The starting design is a nanobody modelled against a largely helical patch of IcmJ (DotN) from Acetobacteraceae.

Target sequence: MHDLVAHFRAPKGSLTTQLLPADAQTACACCGLAGATLTVSATPLCLVCAPAYAADEEQIDQHAALIWLPQFDQGSLSRLLRAAWTALLVCPVGQPTHTHALTVLDDLSARRETALEKIGTYFPARLRRAVSTLAPHHILKRQSAASGLRILPVAAWREQHSDALSTLLSNRSRTP

Starting binder: EVQLVESGGGLVQAGGSLRLSCVASGINLGVFYNAWYRQPPGNERDWVATIFLDSTKYADSVKGRFTVSRDNAKNTLYLQMNSLEPEDTATYYCWDFAESIWGQGTLVTVSS

The predicted pose of the binder on its target:
Amino acid sequence: MHDLVAHFRAPKGSLTTQLLPADAQTACACCGLAGATLTVSATPLCLVCAPAYAADEEQIDQHAALIWLPQFDQGSLSRLLRAAWTALLVCPVGQPTHTHALTVLDDLSARRETALEKIGTYFPARLRRAVSTLAPHHILKRQSAASGLRILPVAAWREQHSDALSTLLSNRSRTP
Amino acid sequence: EVQLVESGGGLVQAGGSLRLSCVASGINLGVFYNAWYRQPPGNERDWVATIFLDSTKYADSVKGRFTVSRDNAKNTLYLQMNSLEPEDTATYYCWDFAESIWGQGTLVTVSS
Repeated sequence: MHDLVAHFRAPKGSLTTQLLPADAQTACACCGLAGATLTVSATPLCLVCAPAYAADEEQIDQHAALIWLPQFDQGSLSRLLRAAWTALLVCPVGQPTHTHALTVLDDLSARRETALEKIGTYFPARLRRAVSTLAPHHILKRQSAASGLRILPVAAWREQHSDALSTLLSNRSRTP
Repeated sequence: EVQLVESGGGLVQAGGSLRLSCVASGINLGVFYNAWYRQPPGNERDWVATIFLDSTKYADSVKGRFTVSRDNAKNTLYLQMNSLEPEDTATYYCWDFAESIWGQGTLVTVSS
């Protein structure tokens, strides 16, 4: 569910992040994979998907960036990201899978430049500020222009949550 | 559930061409990182080519002769191999990064 303009304009009654017990059986509502350990407004999410649902959090620009990637929905992006982060965790440096993971992450990160070109920023909080005061007749135009935007968690998010992500990724990959 | 199935291998004379196909089921190839590898007889698997979205990369040994492409409507990855040499003889595998899966392989034999 990633109409970011609609997300930023929704009533803000209770956008809260709560930790769930570590339960590898709970499915993430965004990517569909097991390992939801957070909620955002009662929506169960894994750590990889959580920044996309918490895009209005105060510190979001430190944890995530906007990228232009209309080819993927947010869940598919998160599945690719889980595969890449898993490869970095379990594959030795220099092995082909580790090298491929770095290539994927570099490519995804470079797509921030296209987001910058299309909407003037790759910072989620800056986009939030720009759209929060739009008159209703401008909202549809902005939603169309933003339709290819996705939230990409950055290395700082992965590093800040490294222990929890190691638990999530080590033995719960769909591929052995 | 998730499968990759290669086809199109066979015997070809040096200088000839083949097109390999890899059909995916259970995943959507159009949005994921995919590669071709090959395993020459008695050797380890070597990387051949990679495709991710609109970007392609090739091993030096095949650059200019091989082309990787994808048909999203058919959920199929291709490897066009031109100007084949006996050293290209190998079992060719397609690979998906996100699911970390391999196809069964298709044998290419290039005779001199």

Residues are numbered sequentially along each chain, not by an antibody scheme. All structures and binding effects here are computed guesses, presumably reasonable but never measured.

The binder's CDR3 sets Phe97 among target Leu80, Ala83, Ala84, Ala87, His100, Ala101 and Val104. Binder Tyr33 and Tyr37 hydrogen-bond to that histidine, and Trp95 rests against it. In CDR2, Phe52 meets target Leu80 and Asp107, while Asp54 pairs with target Arg111. Each variant is compared with the parent sequence, the best design so far.

## Variant 1

Problem: Does F52Y+F97M weaken binding?

Solution: Yes, it is predicted to. Binder Tyr52 gains a hydrogen bond to target Asp107 but leaves Leu80, and Met97 loses all four target alanines that Phe97 touches. Poorer pocket filling may outweigh the gains, though neither swap is tested alone.

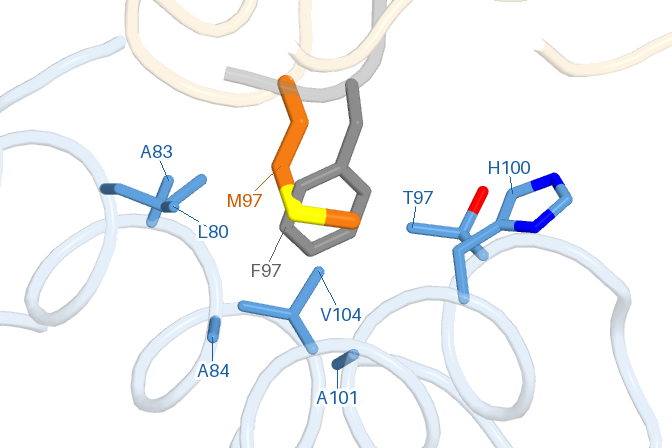
F97M near target Leu80, His100 and Val104, with the old side chain gray, the new one orange and target residues blue. In every panel, a dashed line is a polar contact in that particular model; the text follows the consensus of the predictions, so the two can differ.

## Variant 2

Problem: Is A98V worth making?

Solution: Probably, yes; a gain in binding is predicted. In CDR3, Ala98 only grazes target Leu80 and Ala83, whereas valine's extra methyl groups settle against Arg79 and Leu80, plausibly burying more nonpolar surface. A98V joins the parent sequence.

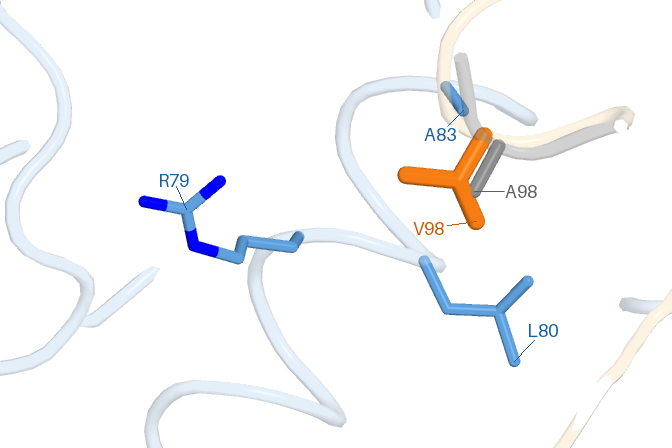
A98V beside target Arg79, Leu80 and Ala83.

## Variant 3

Problem: Indicate whether W95K+S100L raises, lowers or preserves binding.

Solution: It lowers predicted binding sharply. In the parent's CDR3, Trp95 lies against target His100 and Ser100 brushes target Arg174 and Thr175. The variant cannot be placed reliably, so blaming lost aromatic packing is a guess.

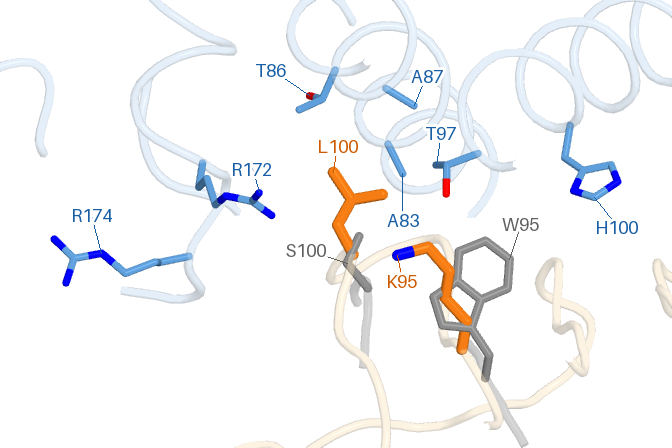
W95K+S100L with target His100, Arg172 and Arg174.

## Variant 4

Problem: Does V31T+F52S weaken binding?

Solution: Yes, greatly, by prediction. Binder Val31 ordinarily touches target Gln71 and Phe72, and binder Phe52 covers target Leu80 and Asp107. Polar replacements may serve this packing poorly, but no dependable complex emerges to show it.

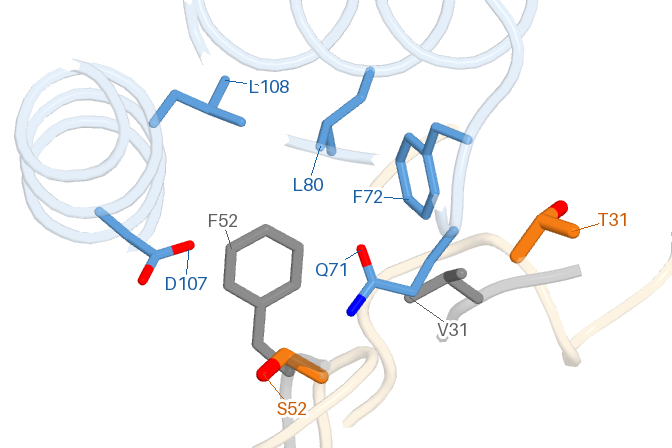
V31T+F52S with target Gln71, Phe72, Leu80 and Asp107.

## Variant 5

Problem: Is K57I+V98F worth it?

Solution: Probably not; binding is predicted to fall steeply. Binder Lys57 only skims target Thr103, while Val98 already fits against target Arg79 and Leu80. Phenylalanine might suit that spot less well, but the new contacts are uncertain.

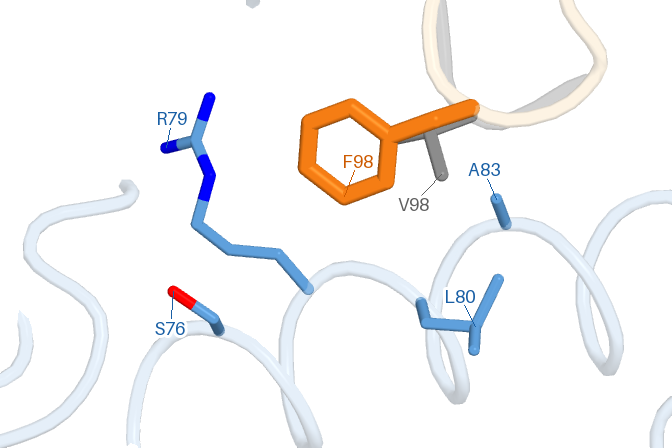
V98F near target Arg79, Leu80 and Ala83.

## Variant 6

Problem: Does Y33Q+E99Y raise, lower or preserve binding?

Solution: It lowers modelled binding greatly, leaving no trustworthy pose. Binder Tyr33 had contacted target His100 and Val104, whereas Glu99 hardly reached target Arg79. Losing the Tyr33 ring therefore seems the likelier cause.

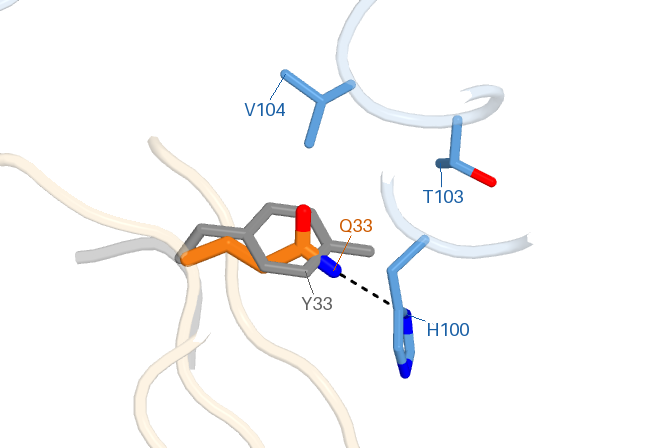
Y33Q beside target His100, Thr103 and Val104.

## Variant 7

Problem: Does F52M+V98F weaken binding?

Solution: Yes, a large loss is expected. Both original binder residues touch target Leu80, so the swaps may disturb one nonpolar patch twice. The variant's placement is too uncertain to confirm this.

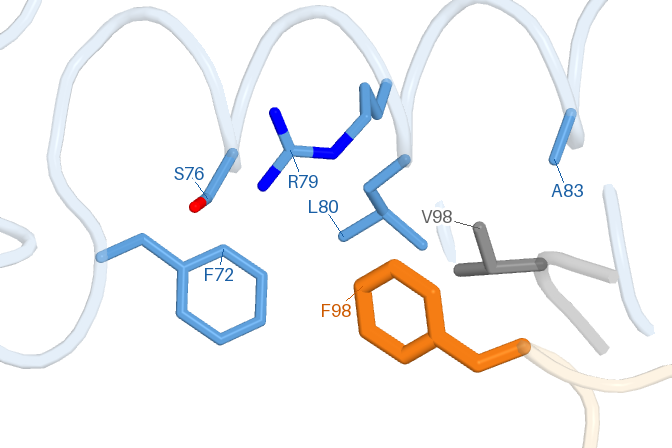
V98F with target Phe72, Arg79 and Leu80.

## Variant 8

Problem: Consider S55K+K57R. Is it worthwhile?

Solution: Probably, yes; stronger binding is predicted. In CDR2, Ser55 has no steady partner and Lys57 scarcely reaches target Thr103. Lys55 and Arg57 both form salt bridges to target Asp107, and Arg57 also leans on Thr103. Complementary charge probably explains the gain, and both swaps are kept.

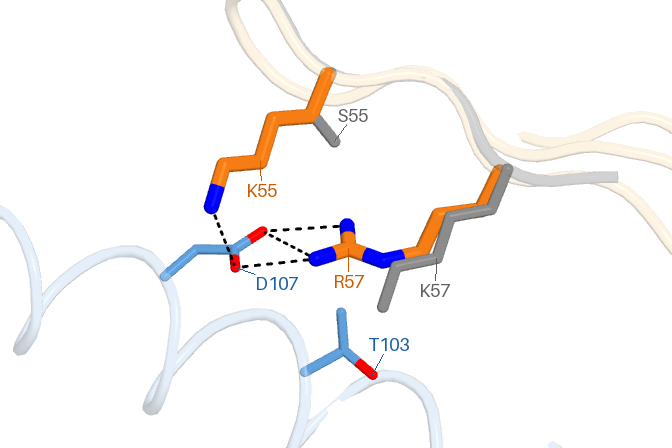
S55K+K57R beside target Thr103 and Asp107.

## Variant 9

Problem: Indicate whether F52M+L53F raises, lowers or preserves binding.

Solution: It lowers predicted binding substantially. Binder Met52 gives up target Leu80 and Leu108, which Phe53 picks up, and binder Arg57 loses its salt bridge. The rearranged CDR2 contacts seem a poor trade.

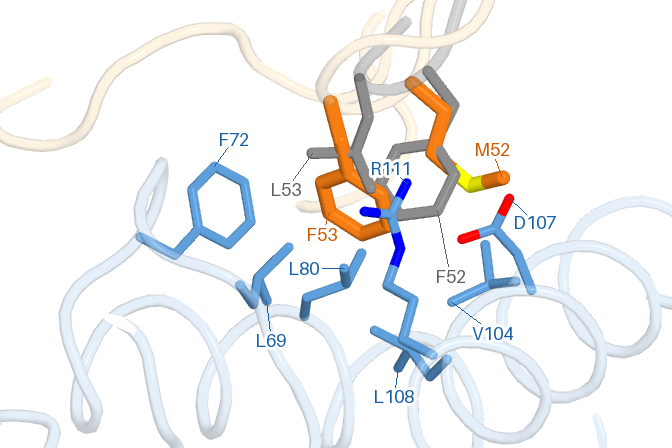
F52M+L53F among target Leu80, Asp107, Leu108 and Arg111.

## Variant 10

Problem: Does Y33N weaken binding?

Solution: Yes, severely in the prediction. CDR1's Tyr33 hydrogen-bonds to target His100 and also lies along Thr103 and Val104. Asparagine makes only glancing contact, and binder Tyr37 loses its own bond to His100. The short, polar side chain apparently cannot cover this surface.

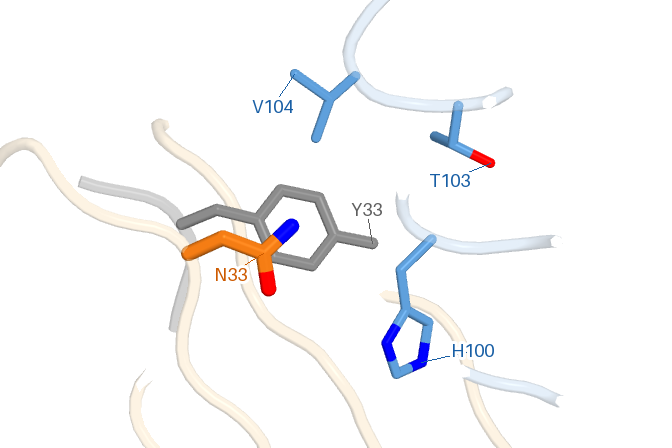
Y33N facing target His100, Thr103 and Val104.

## Variant 11

Problem: Is Y33L+W95F worth making?

Solution: Not for binding; little change is expected, and the parent sequence stays. Both replacements still touch target His100, although binder position 33 loses its hydrogen bond and its contacts with target Thr103 and Val104. In this pairing, nonpolar cover of the histidine may suffice.

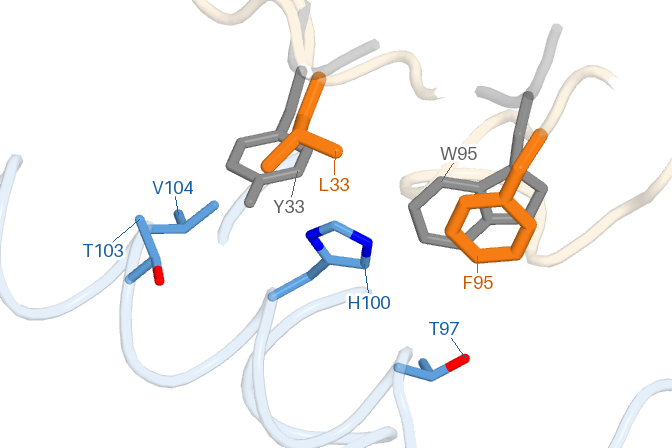
Y33L+W95F with target Thr97, His100 and Val104.

## Variant 12

Problem: Does V31I raise, lower or preserve binding?

Solution: It roughly preserves predicted binding and is not kept. Binder Val31 rests on target Phe72, while isoleucine merely brushes Phe72 and Ser76, suggesting that this contact contributes little.

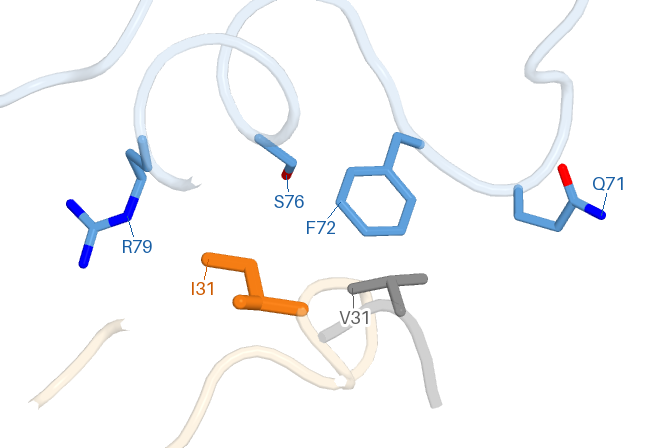
V31I near target Phe72 and Ser76.

## Variant 13

Problem: Does F97G weaken binding?

Solution: Yes, computed binding drops drastically, with no reliable placement. Glycine removes the binder ring seated between the target helices bearing Leu80 and His100, presumably leaving the pocket empty and CDR3 more flexible.

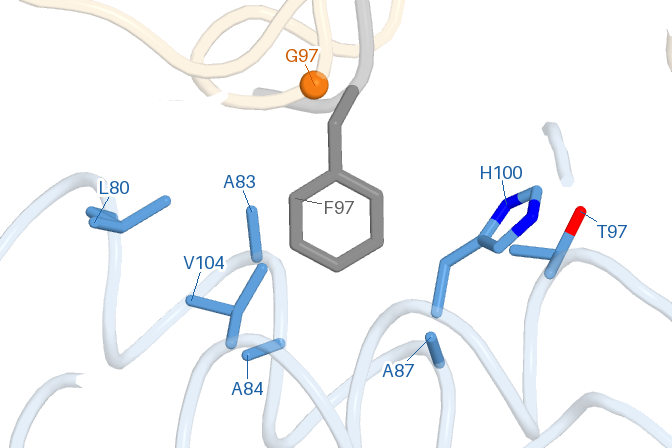
F97G among target Leu80, Ala84, His100 and Val104.

## Variant 14

Problem: Would Y33M+V98F be worthwhile?

Solution: Probably not; a large fall is predicted. Binder Met33 keeps tyrosine's packing partners without the hydrogen bond, and Phe98 adds target Ala83. These contacts do not explain so large a loss. Every variant containing V98F fares badly, though it never appears alone.

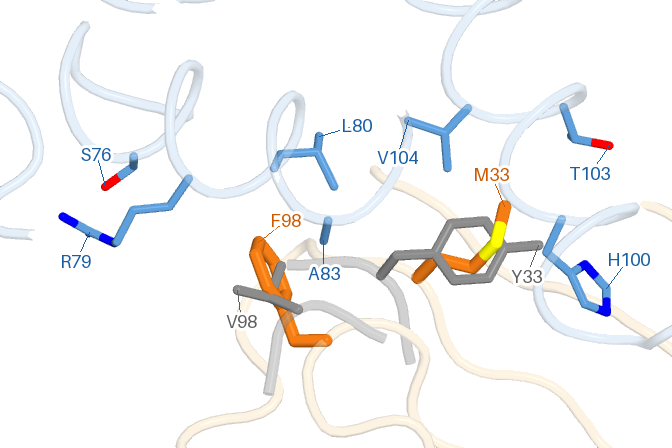
Y33M+V98F with target Arg79, Leu80, Ala83 and His100.

## Variant 15

Problem: Indicate whether F52W+S100R raises, lowers or preserves binding.

Solution: It lowers predicted binding. Binder Trp52 keeps phenylalanine's partners, Arg100 reaches target Ala87, and binder Leu53 loses target Leu69. The larger ring, or positive charge near target Arg172, could be responsible.

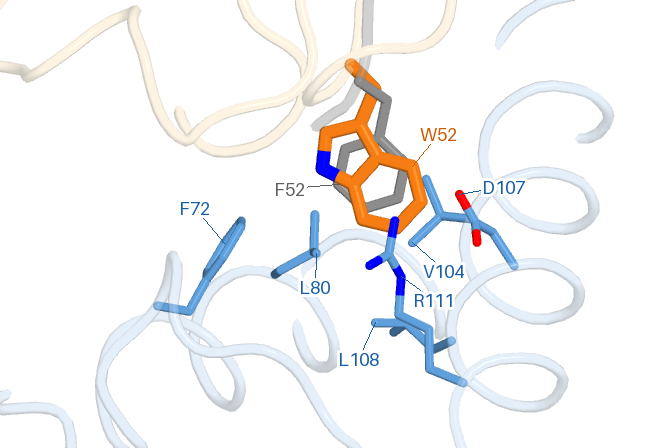
F52W among target Leu80, Val104, Asp107 and Leu108.

## Variant 16

Problem: Does N34L+S100D weaken binding?

Solution: No, it is predicted to strengthen it. Binder Ser100 only grazes target Arg172, but Asp100 meets target Arg174 and hydrogen-bonds to Thr175's side chain and backbone. An acid plausibly suits this arginine-rich tail. Binder position 34 has no steady target contact either way, though it could help indirectly. Both swaps are kept.

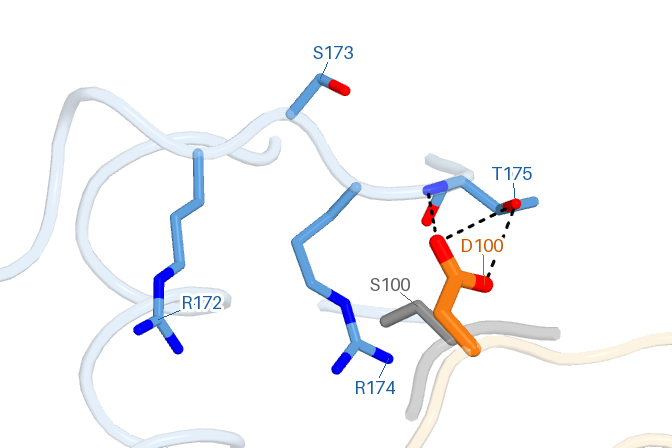
S100D beside target Arg172, Arg174 and Thr175.

## Variant 17

Problem: Is F97Y+V98A worth it?

Solution: Probably not; binding is predicted to fall. Binder Tyr97 adds hydrogen bonds to the target backbone at Thr97 and Ala101 but loses Ala87. Ala98 still touches target Leu80, yet reverses an earlier favorable swap. That reversal or the cost of burying a hydroxyl may be to blame.

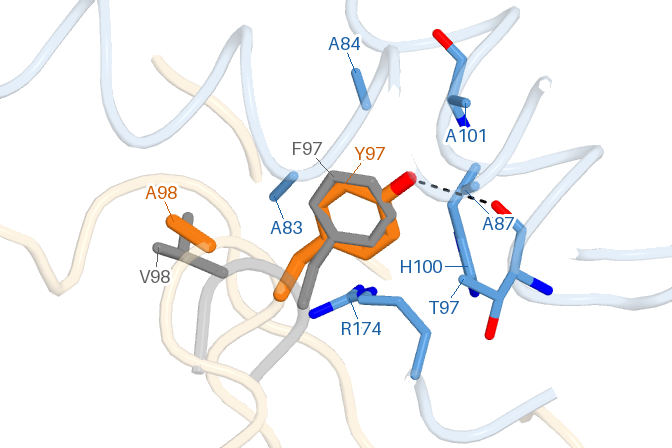
F97Y+V98A with target Ala87, Thr97 and Ala101.

## What the target wants

The best design is variant 16, which carries N34L+S55K+K57R+A98V+S100D and is predicted to bind far better than the start.

Final binder: EVQLVESGGGLVQAGGSLRLSCVASGINLGVFYLAWYRQPPGNERDWVATIFLDKTRYADSVKGRFTVSRDNAKNTLYLQMNSLEPEDTATYYCWDFVEDIWGQGTLVTVSS

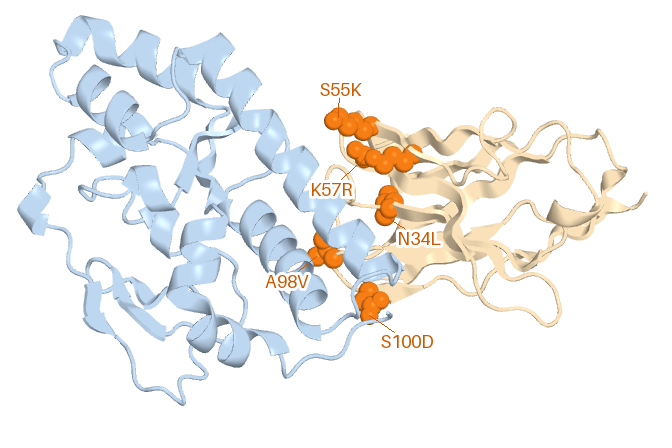
The final complex, with the target pale blue, the binder pale orange and changed side chains as orange spheres.

The predictions favor a nonpolar center, with binder Phe97 between the target helices and Phe52 and Val98 on target Leu80. Binder Tyr33, Tyr37 and Trp95 surround target His100, although Leu33 paired with Phe95 does about as well. Around this center, they favor complementary charges: binder Lys55 and Arg57 at target Asp107, and binder Asp100, gained alongside Leu34, at the target's Arg174 and Thr175.

They disfavor glycine at binder position 97 and a short polar residue at 33. Replacing Phe52 or placing phenylalanine at 98 also looks unwise, though that evidence comes only from paired swaps.